Editing a nanobody against a stress-response A/B barrel protein

The nanobody covered a patch of helices and adjoining loops on its target, a stress-response A/B barrel domain-containing protein. Prolines, alanines and a tryptophan offered nonpolar surface there, alongside a few charged side chains and exposed backbone.

Target sequence: MMRLRTPYQALYLFSGILCGLSVLSGCSTSDKQGGTRQINHVVLFHLQDPADASALQKDCAAWLKPLPEVSYYACGPHVDVGRTNVTDDYALGLIVSFENQSEYDAYLKAPAHVMLVEKWKPEFSGLTIYDIGNGTLD

Starting binder sequence: QVQLQESGGGLVQPGGSLRLSCAASGSTIRNYYVGWYRQAPGKQREPVAISKPDGNTAYAEPVKGRFTISRDNAQNKVYLQMNSLKPEDTAVYYCWLFNPASEGRSWGQGTQVTVSS

The predicted pose of the binder on its target:
Amino acid sequence: MMRLRTPYQALYLFSGILCGLSVLSGCSTSDKQGGTRQINHVVLFHLQDPADASALQKDCAAWLKPLPEVSYYACGPHVDVGRTNVTDDYALGLIVSFENQSEYDAYLKAPAHVMLVEKWKPEFSGLTIYDIGNGTLD
Amino acid sequence: QVQLQESGGGLVQPGGSLRLSCAASGSTIRNYYVGWYRQAPGKQREPVAISKPDGNTAYAEPVKGRFTISRDNAQNKVYLQMNSLKPEDTAVYYCWLFNPASEGRSWGQGTQVTVSS
Repeated sequence: MMRLRTPYQALYLFSGILCGLSVLSGCSTSDKQGGTRQINHVVLFHLQDPADASALQKDCAAWLKPLPEVSYYACGPHVDVGRTNVTDDYALGLIVSFENQSEYDAYLKAPAHVMLVEKWKPEFSGLTIYDIGNGTLD
Repeated sequence: QVQLQESGGGLVQPGGSLRLSCAASGSTIRNYYVGWYRQAPGKQREPVAISKPDGNTAYAEPVKGRFTISRDNAQNKVYLQMNSLKPEDTAVYYCWLFNPASEGRSWGQGTQVTVSS
């Protein structure tokens, strides 16, 4: 009955410390602090056939990750961290970030993005999209 | 890392043609994604064309059938053949590379294309 802190929580703390210790090779700037407006475009893909998630992930990596508008890229399956209020009803998650609105608009019009959407739209059963800024609420 | 220099821009009349060239130095581009973007005065930068390492290409809708991206891996160059040019094609054109192995990105300095009668 004891739900001790999972090893996963301990790994998070160690990963955070290790990330700070790894500054010697140059700092990552993937997460900005203050001053800069960044748009974080989060897409949760719901697929008519969940087995297609791997092919979609490959296409996203091939067509979206290289785009110069993309300042941050992550794409993968749900990660089960043992928390019950975490949404897990999607086949694949995608995060792409943009430095500003201009980069986001260019991304939407990019030929690679348009072609990917045209190929995959018939295979979606749904999309959940969040556009999350990096500003402060006052 | 990889340095890029565009050339081949200039002034041309509507219906004319230009061929843009982008010379890469510092590494071979064989396994790179390569592409062209443009920015017109007072407008946002927009994509034009992309070429994948496997040779597959994609084009923005306004340029399909008129523009062709190509590459010469032996000479480390990327090209944009622009035919049937229109005034709305007036912009600074930038070449761009992405190295999927290092995740490195490079931009050129841009070359001006002006389509005016």

All structures and binding outcomes here came from a prediction model, and none was measured. Each trial was compared with the reference, the best design up to that point. Residues are numbered sequentially along each chain, without an antibody numbering scheme.

Trial 1 changed the binder's R to S at position 30 and R to K at position 105. The model left the interface about as strong as before. Position 30, in CDR1, made no lasting contact either way. In CDR3, R105 had hydrogen-bonded to the backbone of target K65, whereas lysine reached that of L67 and V70 and lay against P68.

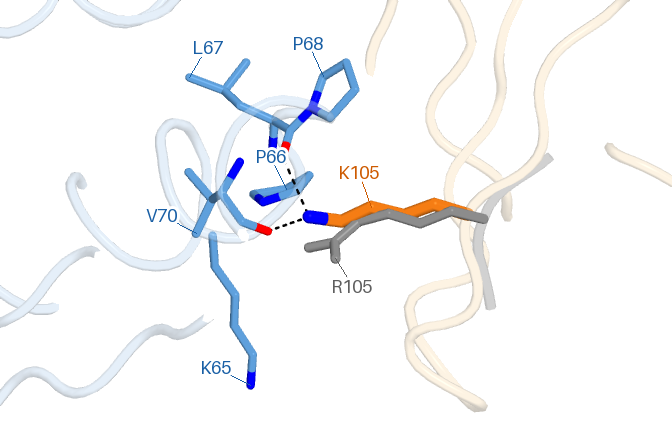
R to K at position 105, with the old side chain gray, the new one orange and target K65 to P68 and V70 blue. Dashes in these pictures mark polar contacts in a single prediction; the text counts only contacts that most of the models share.

Trial 2 combined Y to F at position 33 with R to K at position 105, and produced looser predicted binding than the reference. Y33, in CDR1, had rested on target A62 and P66, hydrogen-bonding to the A62 backbone. The lysine's earlier tolerance cast suspicion on phenylalanine, but no reliable pose emerged to explain the loss.

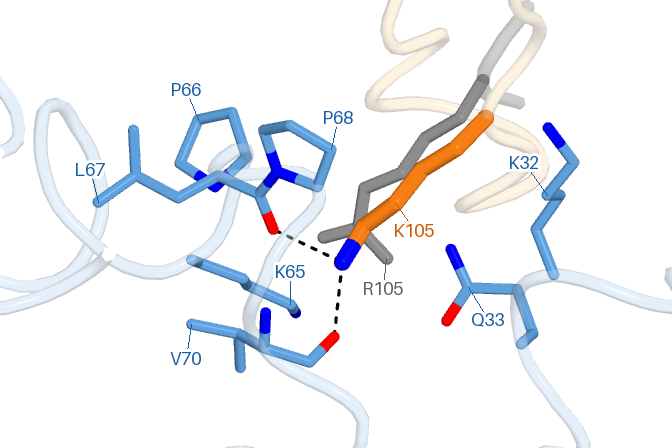
R to K at position 105, with target K32, Q33, K65 to P68 and V70.

After Y to L at position 59 and F to D at position 98 in trial 3, predicted affinity fell sharply. Y59 had only grazed target P111, while F98 lay against P66. The variant could not be placed confidently. Aromatic rings pack well on proline, so a carboxylate was plausibly a poor substitute.

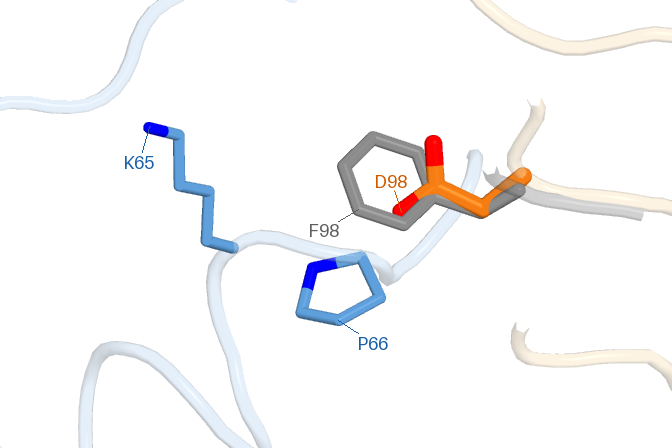
F to D at position 98, with target K65 and P66.

Trial 4 made Y to I at position 33 and F to G at position 98, which the model said greatly weakened the interface. Both rings had touched target P66. The new pose was uncertain, but glycine had no side chain to replace that packing.

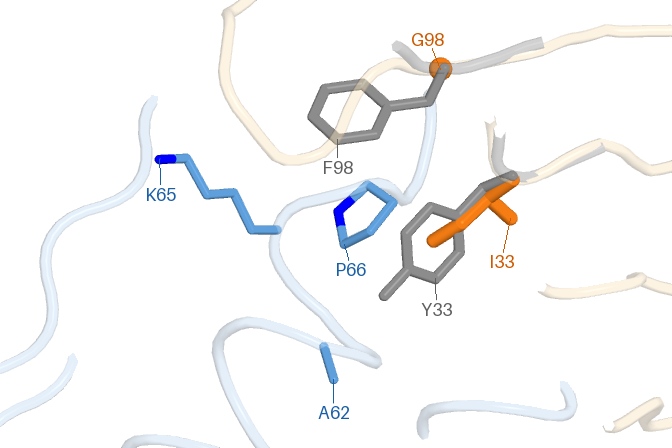
Y to I at position 33 and F to G at position 98, with target A62, K65 and P66.

In trial 5, A to L at position 58 and R to M at position 105 gave much looser predicted binding, with no dependable pose. A58 had sat against target P111 and M115, perhaps with little room for leucine. Methionine's side chain could not make arginine's backbone hydrogen bond, but either edit could have been responsible.

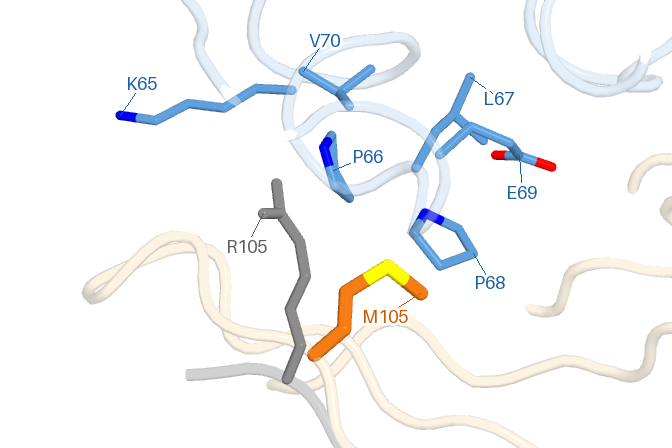
R to M at position 105, with target K65 through V70.

Following F to V at position 98 and R to M at position 105 in trial 6, expected affinity dropped steeply. The original residues had met target P66 and the K65 backbone. No trustworthy pose resulted, possibly because neighbouring contacts were disturbed together.

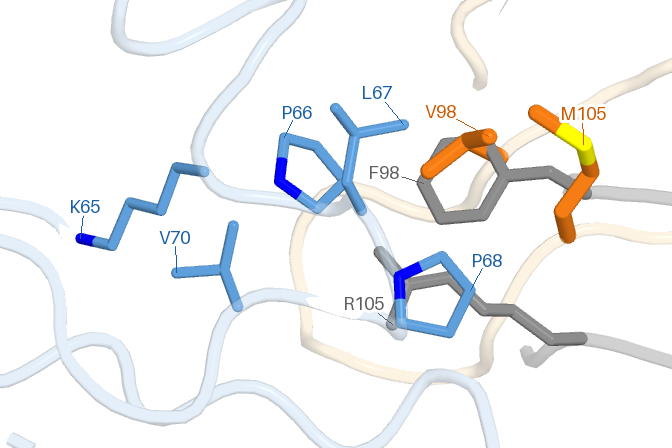
F to V at position 98 and R to M at position 105, with target K65 to P68 and V70.

Trial 7 introduced Y to N at position 33 and F to S at position 98, and the modelled interface became far weaker. The binder's placement was unclear, though small polar side chains would probably cover target P66 less well than the rings had.

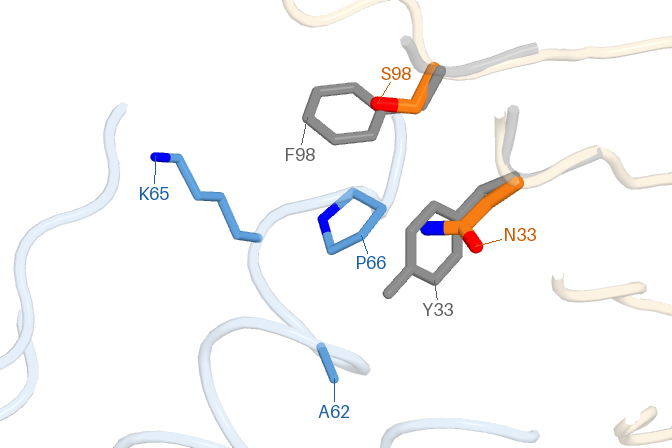
Y to N at position 33 and F to S at position 98, with target A62, K65 and P66.

In trial 8, Y to V at position 33 and K to L at position 52 produced tighter predicted binding. Valine gave up target A62 but still touched P66. Leucine lay against target W63 as lysine had, and an uncharged side chain may have suited that ring better. Elsewhere, binder I50 gained contact with target A112 and binder R105 bonded to the P66 backbone, while binder W96 lost target L67. Neither edit could be credited alone, and both entered the new reference.

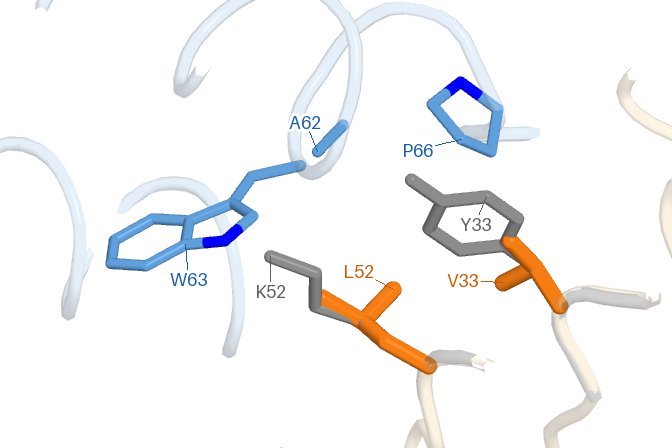
Y to V at position 33 and K to L at position 52, with target A62, W63 and P66.

With W to M at position 96 and E to D at position 103 in trial 9, predicted affinity decreased. Tryptophan had pressed against target P66 and P68, which methionine merely brushed, while aspartate kept the salt bridge to K65. The binder shifted, bringing its I50 onto target W63 and its F98 onto K65, but this apparently did not make up for the broad ring.

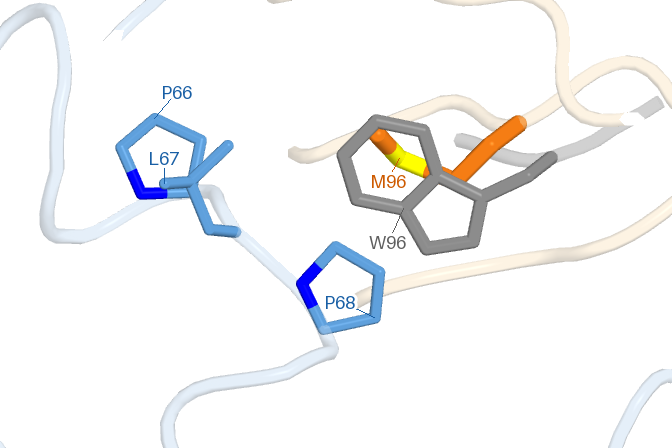
W to M at position 96, with target P66, L67 and P68.

Trial 10 paired A to Y at position 58 with R to L at position 105, and the model reported a much weaker interface without a settled pose. R105 had been bonding to the backbone of target K65, P66 and L67. Leucine may have suited those polar groups poorly, or tyrosine may have crowded target P111 and M115.

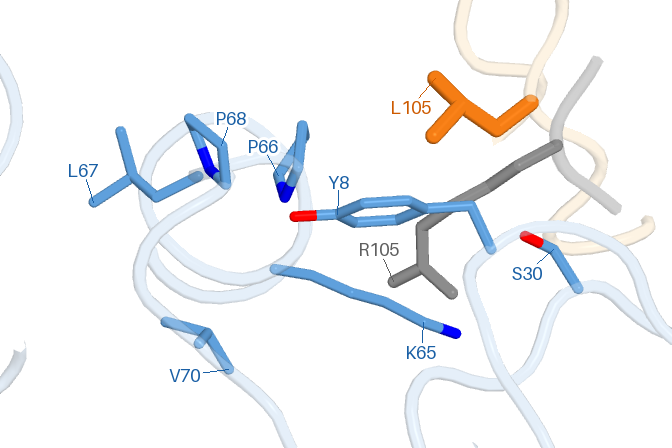
R to L at position 105, with target residues including K65 to P68 and V70.

In trial 11, F to M at position 98 and R to L at position 105 yielded far looser computed binding. The pose was unreliable, but the edits again removed a ring from target P66 and replaced a hydrogen-bond donor with a greasy side chain.

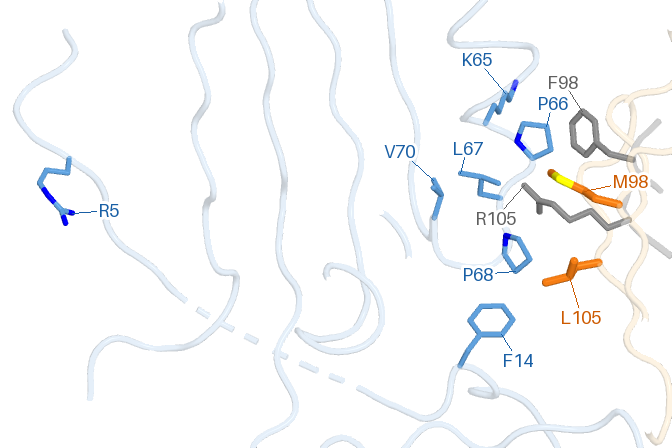
F to M at position 98 and R to L at position 105, with target residues including K65 to P68.

After F to V at position 98 and G to E at position 104 in trial 12, predicted affinity fell heavily and no convincing pose remained. G104 had made no stable contact. With R105 retained, lost packing on target P66 looked the likelier cause, although replacing glycine could also have strained the loop.

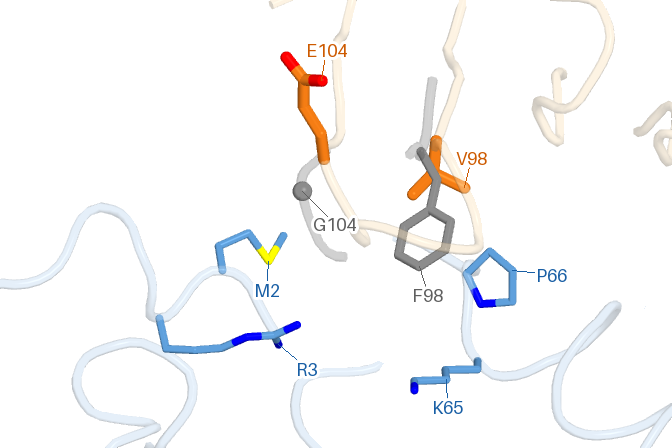
F to V at position 98 and G to E at position 104, with target M2, R3, K65 and P66.

Trial 13 made G to Y at position 104 and R to G at position 105, and the model found the interface about equally strong. Arginine's backbone bonds and its contact with target P68 vanished. In a shifted pose, tyrosine leaned on target R5, which glycine skimmed, perhaps offsetting the loss. The reference stood.

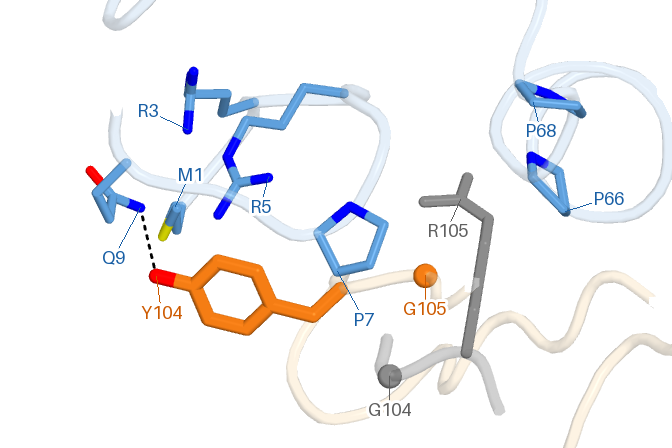
G to Y at position 104 and R to G at position 105, with target residues including R5, P66 and P68.

In trial 14, D to T at position 54 and N to D at position 56 gave tighter predicted binding. Neither CDR2 position had made a steady contact. T54 still made none, but D56 settled against target W63. Binder R105 added a bond to the target's V70 backbone, and binder A58 lost target M115. These small changes did not clearly explain the gain. Both edits were carried forward.

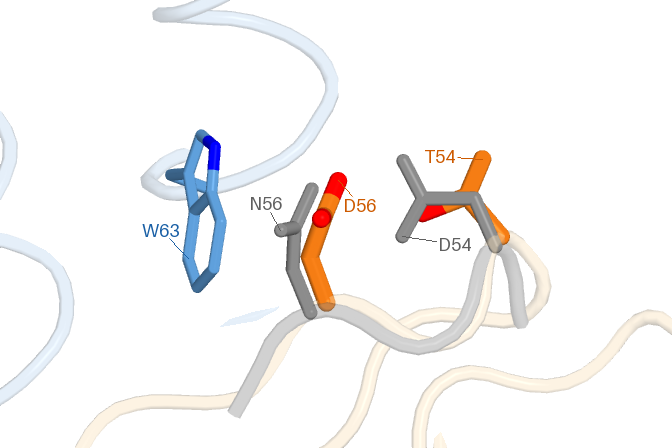
D to T at position 54 and N to D at position 56, with target W63.

Following S to R at position 102 and R to K at position 105 in trial 15, expected affinity declined. Binder position 102 had no persistent contact before or after. Lysine kept the backbone bonds to target L67 and V70 and touched P66, but lost the bonds to K65 and P66 and the packing on P68. Those losses were a doubtful explanation, since arginine had been replaceable before.

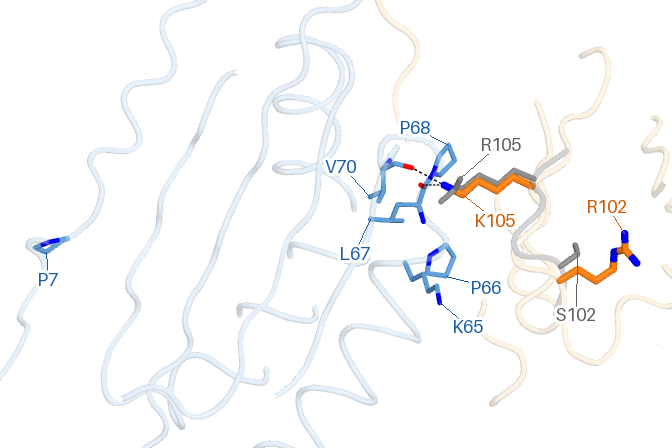
S to R at position 102 and R to K at position 105, with target P7, K65 to P68 and V70.

Trial 16 introduced Y to R at position 59 and R to S at position 105, leaving the modelled interface about as strong and the reference unchanged. Position 59 still only grazed target P111. Serine held none of arginine's contacts, which suggested that those hydrogen bonds contributed less than their appearance implied.

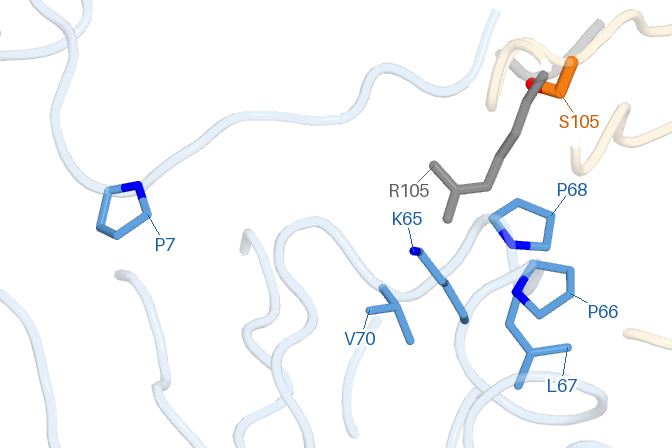
R to S at position 105, with target P7, K65 to P68 and V70.

In trial 17, I to F at position 50 and R to W at position 105 produced much looser predicted binding. I50 had fitted against target W63 and A112, and R105 along the backbone around P66. Bulky rings may have clashed at either site, though no confident placement was available to check.

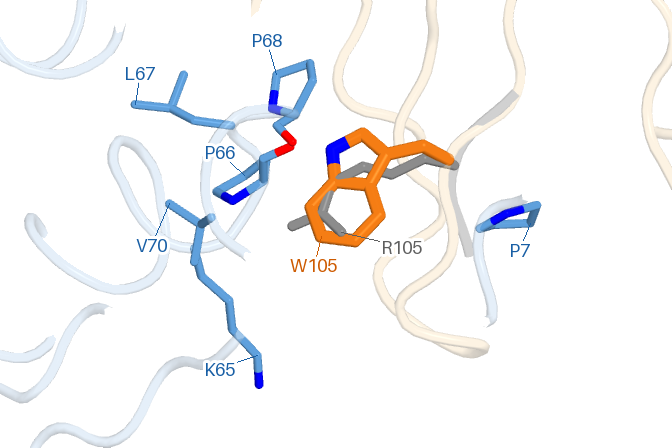
R to W at position 105, with target P7, K65 to P68 and V70.

The best design came from trial 14, carrying Y to V at position 33, K to L at position 52, D to T at position 54 and N to D at position 56. It was predicted to bind far better than the start, with moderate confidence in its interface.

Final binder sequence: QVQLQESGGGLVQPGGSLRLSCAASGSTIRNYVVGWYRQAPGKQREPVAISLPTGDTAYAEPVKGRFTISRDNAQNKVYLQMNSLKPEDTAVYYCWLFNPASEGRSWGQGTQVTVSS

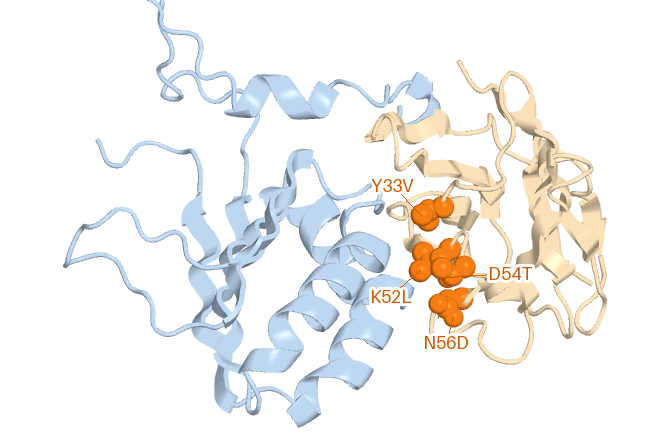
The final complex, with the target pale blue, the binder pale orange and the changed side chains as orange spheres.

Overall, the predictions favored aromatic cover for target P66 and P68, supplied by binder W96, F98, Y37 and W107, with valine sufficient at position 33 alongside L52. Around target W63, P111 and A112, they favored modest nonpolar side chains at binder P47, I50, L52 and A58, accompanied by the T54 and D56 pair. Polar links joined binder Y37 to target E69, binder Q44 to target S102 and the acidic binder E103 to target K65.

The predictions disfavored every design that replaced binder F98 or W96, enlarged A58 or I50, or put methionine, leucine or tryptophan at position 105. That position kept arginine in the best design, yet accepted serine, glycine and, in one pairing, lysine. Because edits always came in pairs, these preferences remained inferences: keep rings on the target's prolines, use aliphatic side chains near its tryptophan, and avoid greasy bulk beside its exposed loop backbone.